Designing a minibinder for a DUF2267 protein

How does a small protein hold on to a surface where aromatic rings lie among charged side chains? Rings tend to gain from being covered, while charged groups give up water at a cost unless a polar partner takes its place. That is the problem posed by this site on the DUF2267 domain-containing protein of Carbonactinospora thermoautotrophica. All structures and binding effects described here come from computation, and none has been measured in a laboratory.

Target sequence: MEYFDFVQRVARRTGLDFDSAEGVAVATLRTLADRLSPQEARQLLAQLPGELRGSVPVTRGVNPLDPQAFVCQVAETEHADRETAREHVQAVFTVVRETVSESEMAEVFEALGQEWTDLLGWRAKPHLG

Starting binder, 80 residues: DAEFQARFVIRKIKKMLRRLKRRLRRTRSRRKRRVIRRAMKRLRKGLRALQKALRSGRPDSRGVNRIHREASDLFAEAMQ

Predicted complex (target, then binder):
Amino acid sequence: MEYFDFVQRVARRTGLDFDSAEGVAVATLRTLADRLSPQEARQLLAQLPGELRGSVPVTRGVNPLDPQAFVCQVAETEHADRETAREHVQAVFTVVRETVSESEMAEVFEALGQEWTDLLGWRAKPHLG
Amino acid sequence: DAEFQARFVIRKIKKMLRRLKRRLRRTRSRRKRRVIRRAMKRLRKGLRALQKALRSGRPDSRGVNRIHREASDLFAEAMQ
């Protein structure tokens, strides 16, 4: 997926203008890159538009954010309320899912874990229970 | 639309240049300062090419995307 298509899809799902949608995408992806291991973040970014790498550094270890803390950090970066940030996070993850392979998306689900199902609306790997 | 894309990349490069100028003021390393200055020079070249393309009415998406990708790579390197 090309960079402009990626940002345009975020803009459509959020109702934001193009510049604001880019900022929203970067805020979520930076927080996600911090939540993933450096290797997981590199693998994910390799399947996203390359122009994002200038804005989404891979330089840190794992920041173990749970879904609520993740949304809070995005909200602070955007200077938005939590409900708005939650919607932005959901929109960006949806566009990421449309961009990357099913196998890469499954690896991201595995790294995040089942507690993220409510936020993302994704089906985690089944476990007994 | 290539014109919309060129105008967006122009705004983005201008923001990158402002951030690099601030970083240059805070950077003491001679090597890092040289990397930042070299990146800024190439960003200004890309900026002028996009502005020229808009004035001539001939921006194309491939040219815009190439300049955007190079700018993103230069910015990432300079901000390390």
């Amino acid at each position: 997926m090309e960079y402009f298509d990626f940002v345009q899809r975020v803009a459509r799902r959020t109702g934001l203008d193009f510049d604001s949608a880019e900022g929203v995408a970067v805020a979520t992806l930076r927080t996600l890159a911090d939540r993933l291991s450096p290797q997981e973040a590199r693998q994910l970014l390799a399947q996203l538009p390359g122009e994002l790498r200038g804005s989404v550094p891979v330089t840190r270890g794992v920041n173990p954010l749970d879904p609520q803390a993740f949304v809070c950090q995005v909200a602070e970066t955007e200077h938005a309320d939590r409900e708005t940030a939650r919607e932005h996070v959901q929109a960006v993850f949806t566009v990421v899912r449309e961009t990357v392979s099913e196998s890469e998306m499954a690896e991201v689900f595995e790294a995040l874990g089942q507690e993220w199902t409510d936020l993302l609306g994704w089906r985690a790997k089944p476990h007994l229970g | 639309d290539a014109e919309f894309q060129a105008r967006f990349v122009i705004r983005k490069i201008k923001k990158m240049l402002r951030r690099l100028k601030r970083r240059l003021r805070r950077t003491r390393s001679r090597r890092k300062r040289r990397v930042i200055r070299r990146a800024m020079k190439r960003l200004r070249k890309g900026l002028r090419a996009l502005q020229k393309a808009l004035r001539s009415g001939r921006p194309d998406s491939r040219g815009v995307n190439r300049i955007h990708r190079e700018a993103s790579d230069l910015f990432a390197e300079a901000m390390q």

The binder's first helix faces the target's aromatic Tyr3, Phe4 and Phe18 and its acidic Asp19 and Glu22. The binder's third helix lies against target Tyr3, Gly50 and Glu51, close to Arg53. Each round makes one mutation in the template, meaning the best design so far, and compares the result with that template.

1. What happens with methionine in place of His68, on the binder's third helix? The predicted effect is strongly negative. Methionine still lies against target Tyr3 and Glu51, as histidine does, but binder Lys12 loses its hydrogen bond to Tyr3. Reaching the same neighbors is evidently not enough, and the flat, polar ring may help organize this part of the interface in a way that a flexible chain cannot.

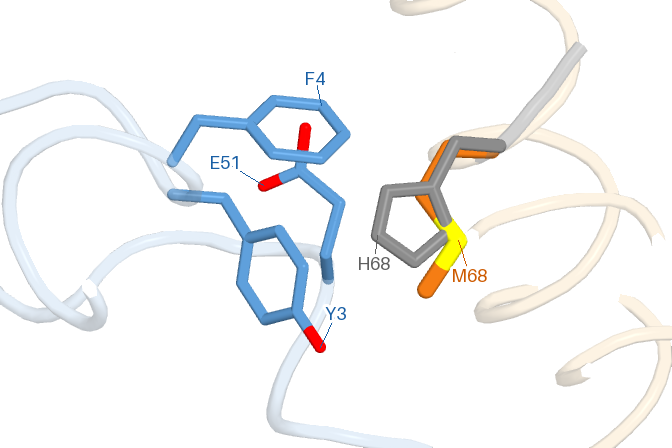
Methionine in place of binder His68 near target Tyr3, Phe4 and Glu51, with the old side chain gray, the new one orange and the target's residues blue. These views use one predicted model apiece and draw its polar contacts as dashes; the description keeps to bonds found in a majority of the models.

2. Does glutamate in place of Gln5, on the binder's first helix, make a difference? The calculation rates the two designs about equally, and the template stays. Both side chains rest against target Phe4. They are nearly the same shape, so this contact seems to tolerate exchanging an amide for a negative charge.

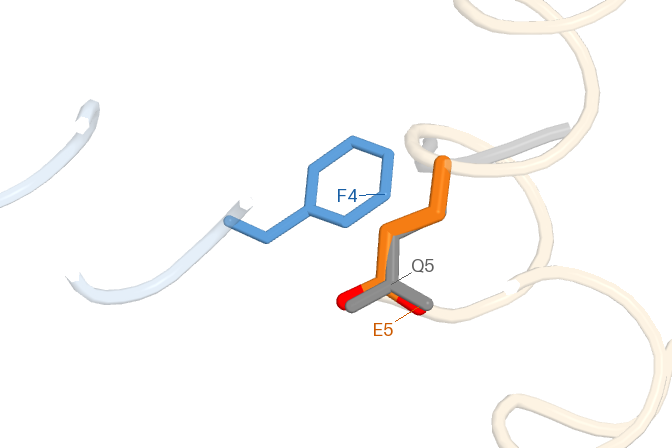
Glutamate in place of binder Gln5, beside target Phe4.

3. How does the third helix respond to methionine in place of Ser72? The variant is a far poorer predicted binder. Serine sits against target Glu51, whereas with methionine the calculation finds no reliable arrangement of the two proteins. There are thus no new contacts to interpret, but a plausible inference is that the longer chain needs room that this spot lacks.

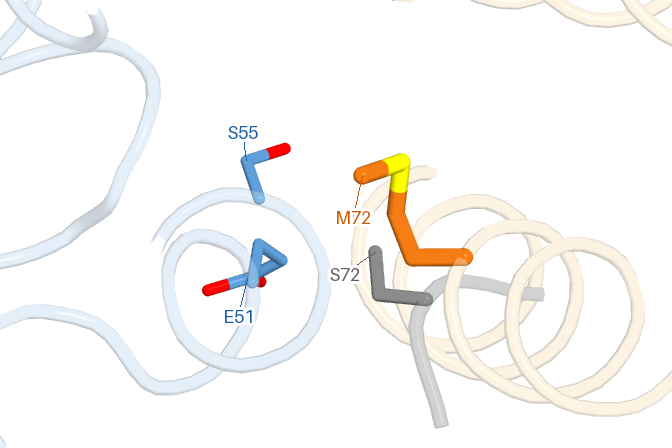
Methionine in place of binder Ser72, with target Glu51 and Ser55.

4. Is arginine in place of Lys12, on the first helix, an even exchange? It is predicted to weaken binding greatly. Lysine forms a hydrogen bond to target Tyr3 and a salt bridge with Glu22. Arginine keeps the bond to Tyr3 and adds hydrogen bonds to target Ser55 and the backbone of Glu51, but gives up the salt bridge. The new bonds apparently do not repay that loss, which suggests that the placement of the charge matters as much as its sign.

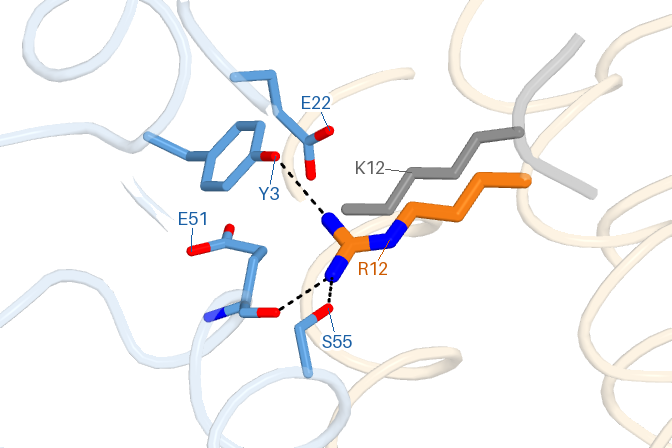
Arginine in place of binder Lys12, among target Tyr3, Glu22, Glu51 and Ser55.

5. What follows from leucine in place of Phe8, also on the first helix? This design underperforms badly in silico. The phenylalanine ring spans target Phe4, Phe18, Asp19 and Glu22. Leucine keeps the aromatic neighbors but loses touch with the acidic ones. Its shorter, branched shape probably covers this patch less well than a flat ring.

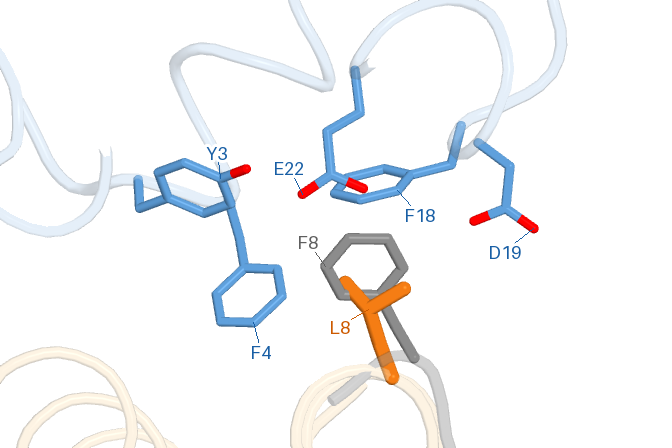
Leucine in place of binder Phe8, with target Tyr3, Phe4, Phe18, Asp19 and Glu22.

6. What about asparagine in place of Ser72? It is heavily disfavored by the calculation. Where serine fits against target Glu51, asparagine only grazes it. Elsewhere, binder Lys12 loses its hydrogen bond to target Tyr3, binder Arg69 leaves Gly50, and binder Arg19 is no longer near the like charge of Arg30. Changes on both helices suggest that even a modestly larger side chain here shifts the way the binder sits.

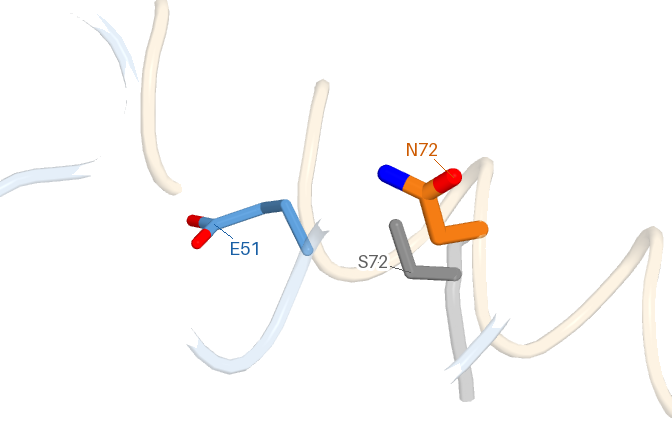
Asparagine in place of binder Ser72, beside target Glu51.

7. Can lysine in place of Ser72 take advantage of the nearby acid? The predicted effect is sharply negative. A positive charge might seem a natural partner for target Glu51, but serine's snug contact gives way to a complex that cannot be modelled with confidence. Nonpolar, neutral polar and charged replacements have now all fared badly here. Each is larger than serine, so crowding is the simplest explanation.

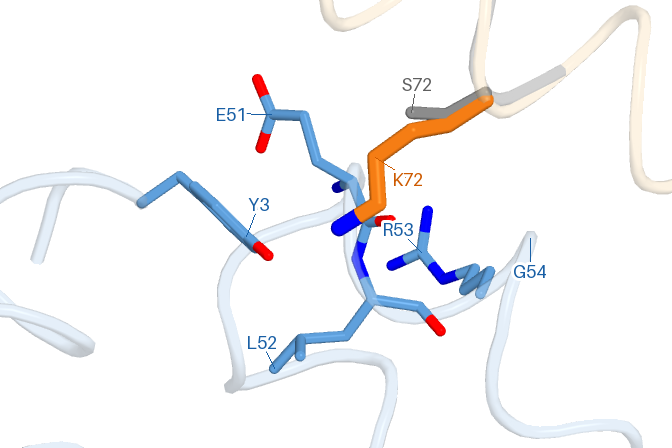
Lysine in place of binder Ser72, laid onto the earlier design's pose, with target Tyr3, Glu51, Leu52, Arg53 and Gly54.

8. How does lysine in place of His68 fare? It is predicted to weaken binding severely. Histidine lies against target Tyr3 and Glu51, while the lysine variant settles into no dependable position. As with methionine, a flexible chain has replaced a compact ring, and a charge opposite to that of Glu51 does not appear to compensate.

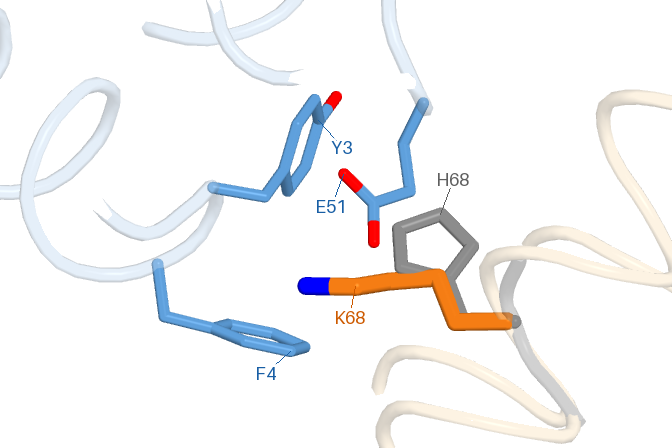
Lysine in place of binder His68, laid onto the earlier design's pose, with target Tyr3, Phe4 and Glu51.

9. What does glutamine in place of Asn65, on the third helix, do? It makes a better predicted binder. Asparagine only brushes target Glu2, Phe4 and Glu51, whereas glutamine settles against Glu2, in a loop, and against Phe4. The extra methylene group probably lets the same amide chemistry bridge a gap. This design becomes the template, and Gln65 is carried forward.

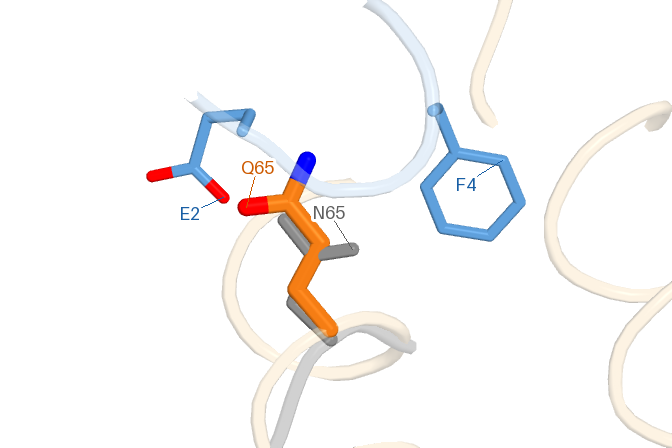
Glutamine in place of binder Asn65, next to target Glu2 and Phe4.

10. Binder Arg69, on the third helix, sits near the target's positive Arg53, so what comes of valine in place of Arg69? The variant underperforms in silico. Arginine lies along target Gly50 and Glu51, and valine keeps only Glu51. The like-charge pairing disappears, binder Asp73 gains a salt bridge with Arg53, and binder Ser72 gains a hydrogen bond to the backbone of Glu51. These apparent gains leave the outcome only partly explained, though the long side chain's coverage of Gly50 may be worth more than they are.

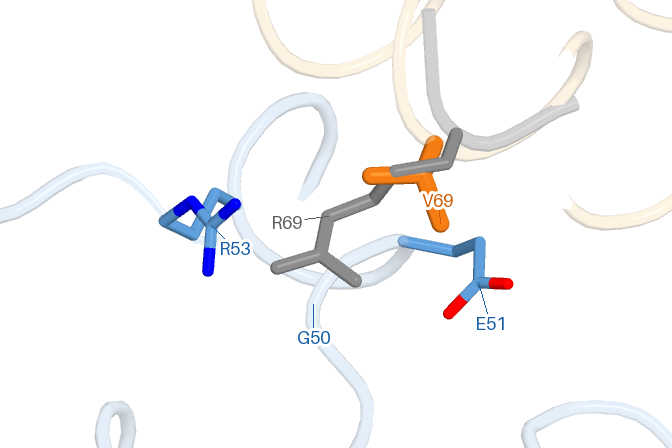
Valine in place of binder Arg69, with target Gly50, Glu51 and Arg53.

11. Does tyrosine in place of Phe75, farther along the third helix, matter? The predicted effect is roughly neutral, so the template keeps phenylalanine. Either ring rests on target Gly54, where the absence of a side chain lets a flat group approach the backbone. The added hydroxyl finds no new partner on the target, which fits the lack of change.

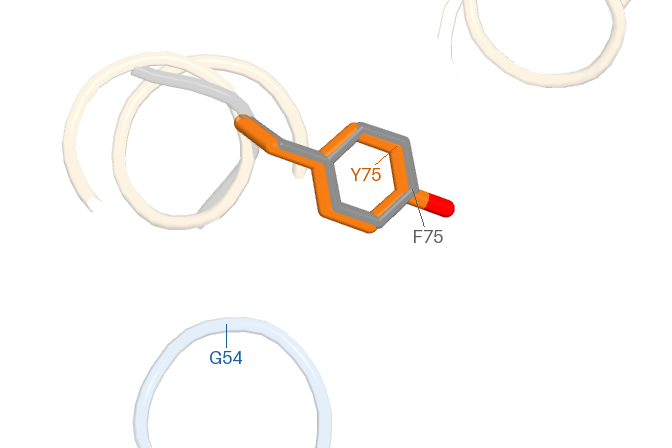
Tyrosine in place of binder Phe75, against target Gly54.

12. With target Asp19 and Glu22 close by, what is the effect of lysine in place of Phe8? The result is a much poorer predicted binder. The ring touches those acids as well as target Phe4 and Phe18, but with lysine the binder's placement becomes uncertain. Any attraction to the acids seems insufficient to replace a ring beside the aromatic residues.

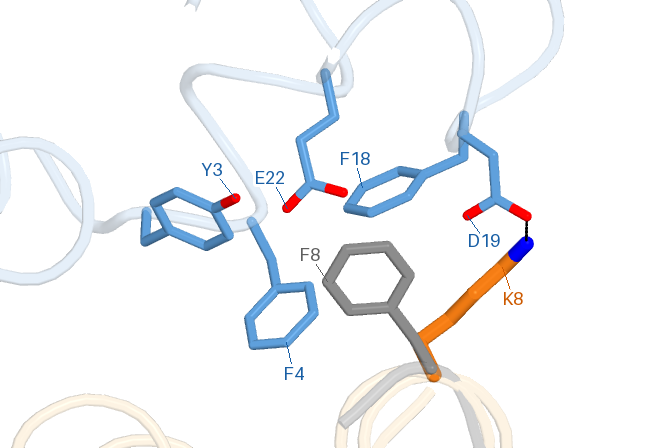
Lysine in place of binder Phe8, with target Tyr3, Phe4, Phe18, Asp19 and Glu22.

13. Can arginine in place of His68, with its flat charged tip, stand in for the ring? The calculation strongly disfavors it. No trustworthy complex emerges to set beside histidine's contacts with target Tyr3 and Glu51. Methionine, lysine and arginine are all longer and more flexible than histidine, so their shared outcome points to a need for a compact shape.

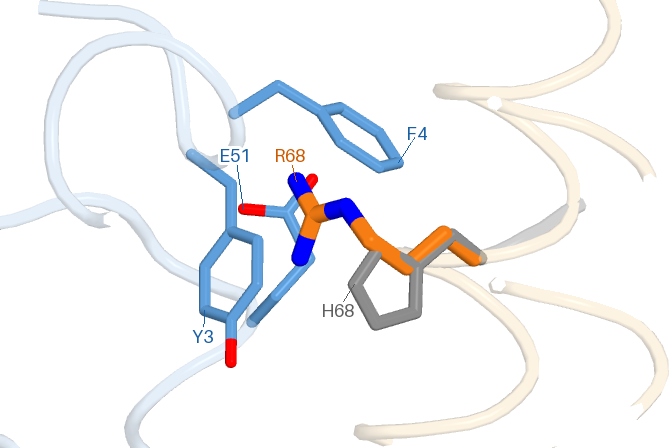
Arginine in place of binder His68, laid onto the earlier design's pose, with target Tyr3, Phe4 and Glu51.

14. How much changes with alanine in place of Val9, on the first helix? The predicted effect is large and negative. Valine only just reaches target Phe4 in this template, and alanine has no lasting contact with the target. Binder Phe8 gains contact with target Tyr3, and binder Arg69 and Asp73 form salt bridges with target Glu2 and Arg53, respectively, but binder Lys12 loses its hydrogen bond to Tyr3. Valine's light touch hardly explains so large an effect, and its bulk may instead help hold its neighbors in position.

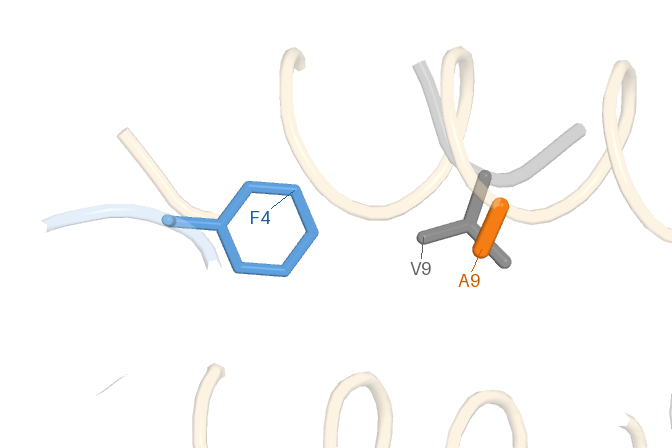
Alanine in place of binder Val9, near target Phe4.

15. Where does methionine in place of Phe8 leave the design? It underperforms by a wide margin in silico. Of the ring's partners on the target, Phe4, Phe18, Asp19 and Glu22, methionine retains only Phe18. Binder Val9 closes in on target Phe4, while binder Gln65 loses contact with it. As with leucine, a nonpolar side chain without a ring seems unable to span the patch.

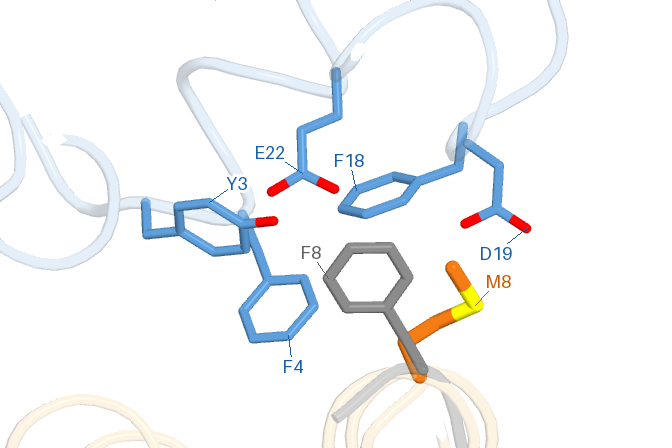
Methionine in place of binder Phe8, with target Tyr3, Phe4, Phe18, Asp19 and Glu22.

16. And what of histidine in place of Phe8? It is predicted to strengthen binding. Histidine stays against target Phe4 and Phe18 and forms hydrogen bonds to Asp19 and Glu22, which phenylalanine merely touches. Binder Val9 also makes firmer contact with target Phe4. The likely reason is that imidazole keeps the flat ring that leucine, lysine and methionine lack, while its nitrogens supply partners for the acids. This design becomes the template.

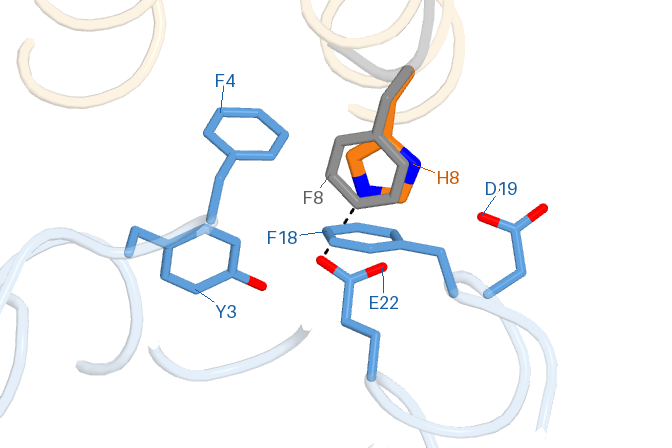
Histidine in place of binder Phe8, with target Tyr3, Phe4, Phe18, Asp19 and Glu22.

The best design overall carries glutamine in place of Asn65 and histidine in place of Phe8. It is a far better predicted binder than the starting design, and its interface is modelled with confidence. In this complex, binder Gln65 lies against target Glu2 and forms a hydrogen bond to it.

Final binder sequence: DAEFQARHVIRKIKKMLRRLKRRLRRTRSRRKRRVIRRAMKRLRKGLRALQKALRSGRPDSRGVQRIHREASDLFAEAMQ

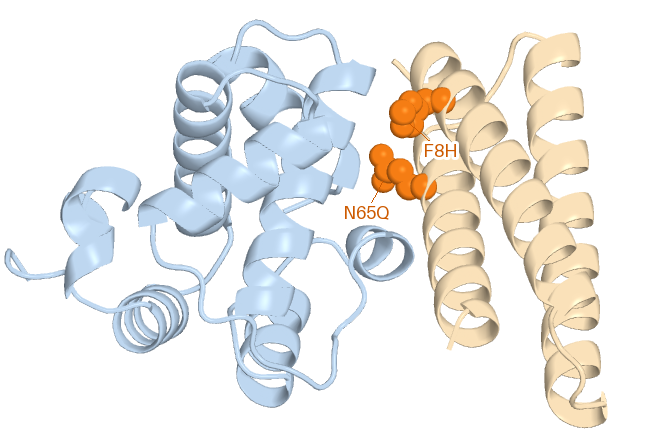
The whole final complex, with the target pale blue, the binder pale orange and the side chains that differ from the start shown as orange spheres.

What, then, does this target want? On the binder's first helix, the predictions favor a polar ring at position 8, lying against target Phe4 and Phe18 while hydrogen bonding to Asp19 and Glu22. They favor lysine at 12, linking target Tyr3 and Glu22, and valine over alanine at 9. Position 5 accepts glutamine or glutamate. Binder Phe4 against target Phe18, and binder Arg11 paired with target Asp19, also belong to the modelled interface, though neither is varied here.

On the third helix, the predictions favor glutamine's reach toward target Glu2 at position 65, a compact histidine against Tyr3 and Glu51 at 68, and a small serine at 72. Arginine is preferred to valine at 69 despite the nearby target Arg53, and either phenylalanine or tyrosine serves at 75. The calculations argue against losing the ring at 8 or 68, enlarging 72, shrinking 9 or exchanging Lys12 for arginine. Above all, they disfavor introducing a positive side chain merely because an acid is near, since on this surface a polar group appears to help only when its shape also fits.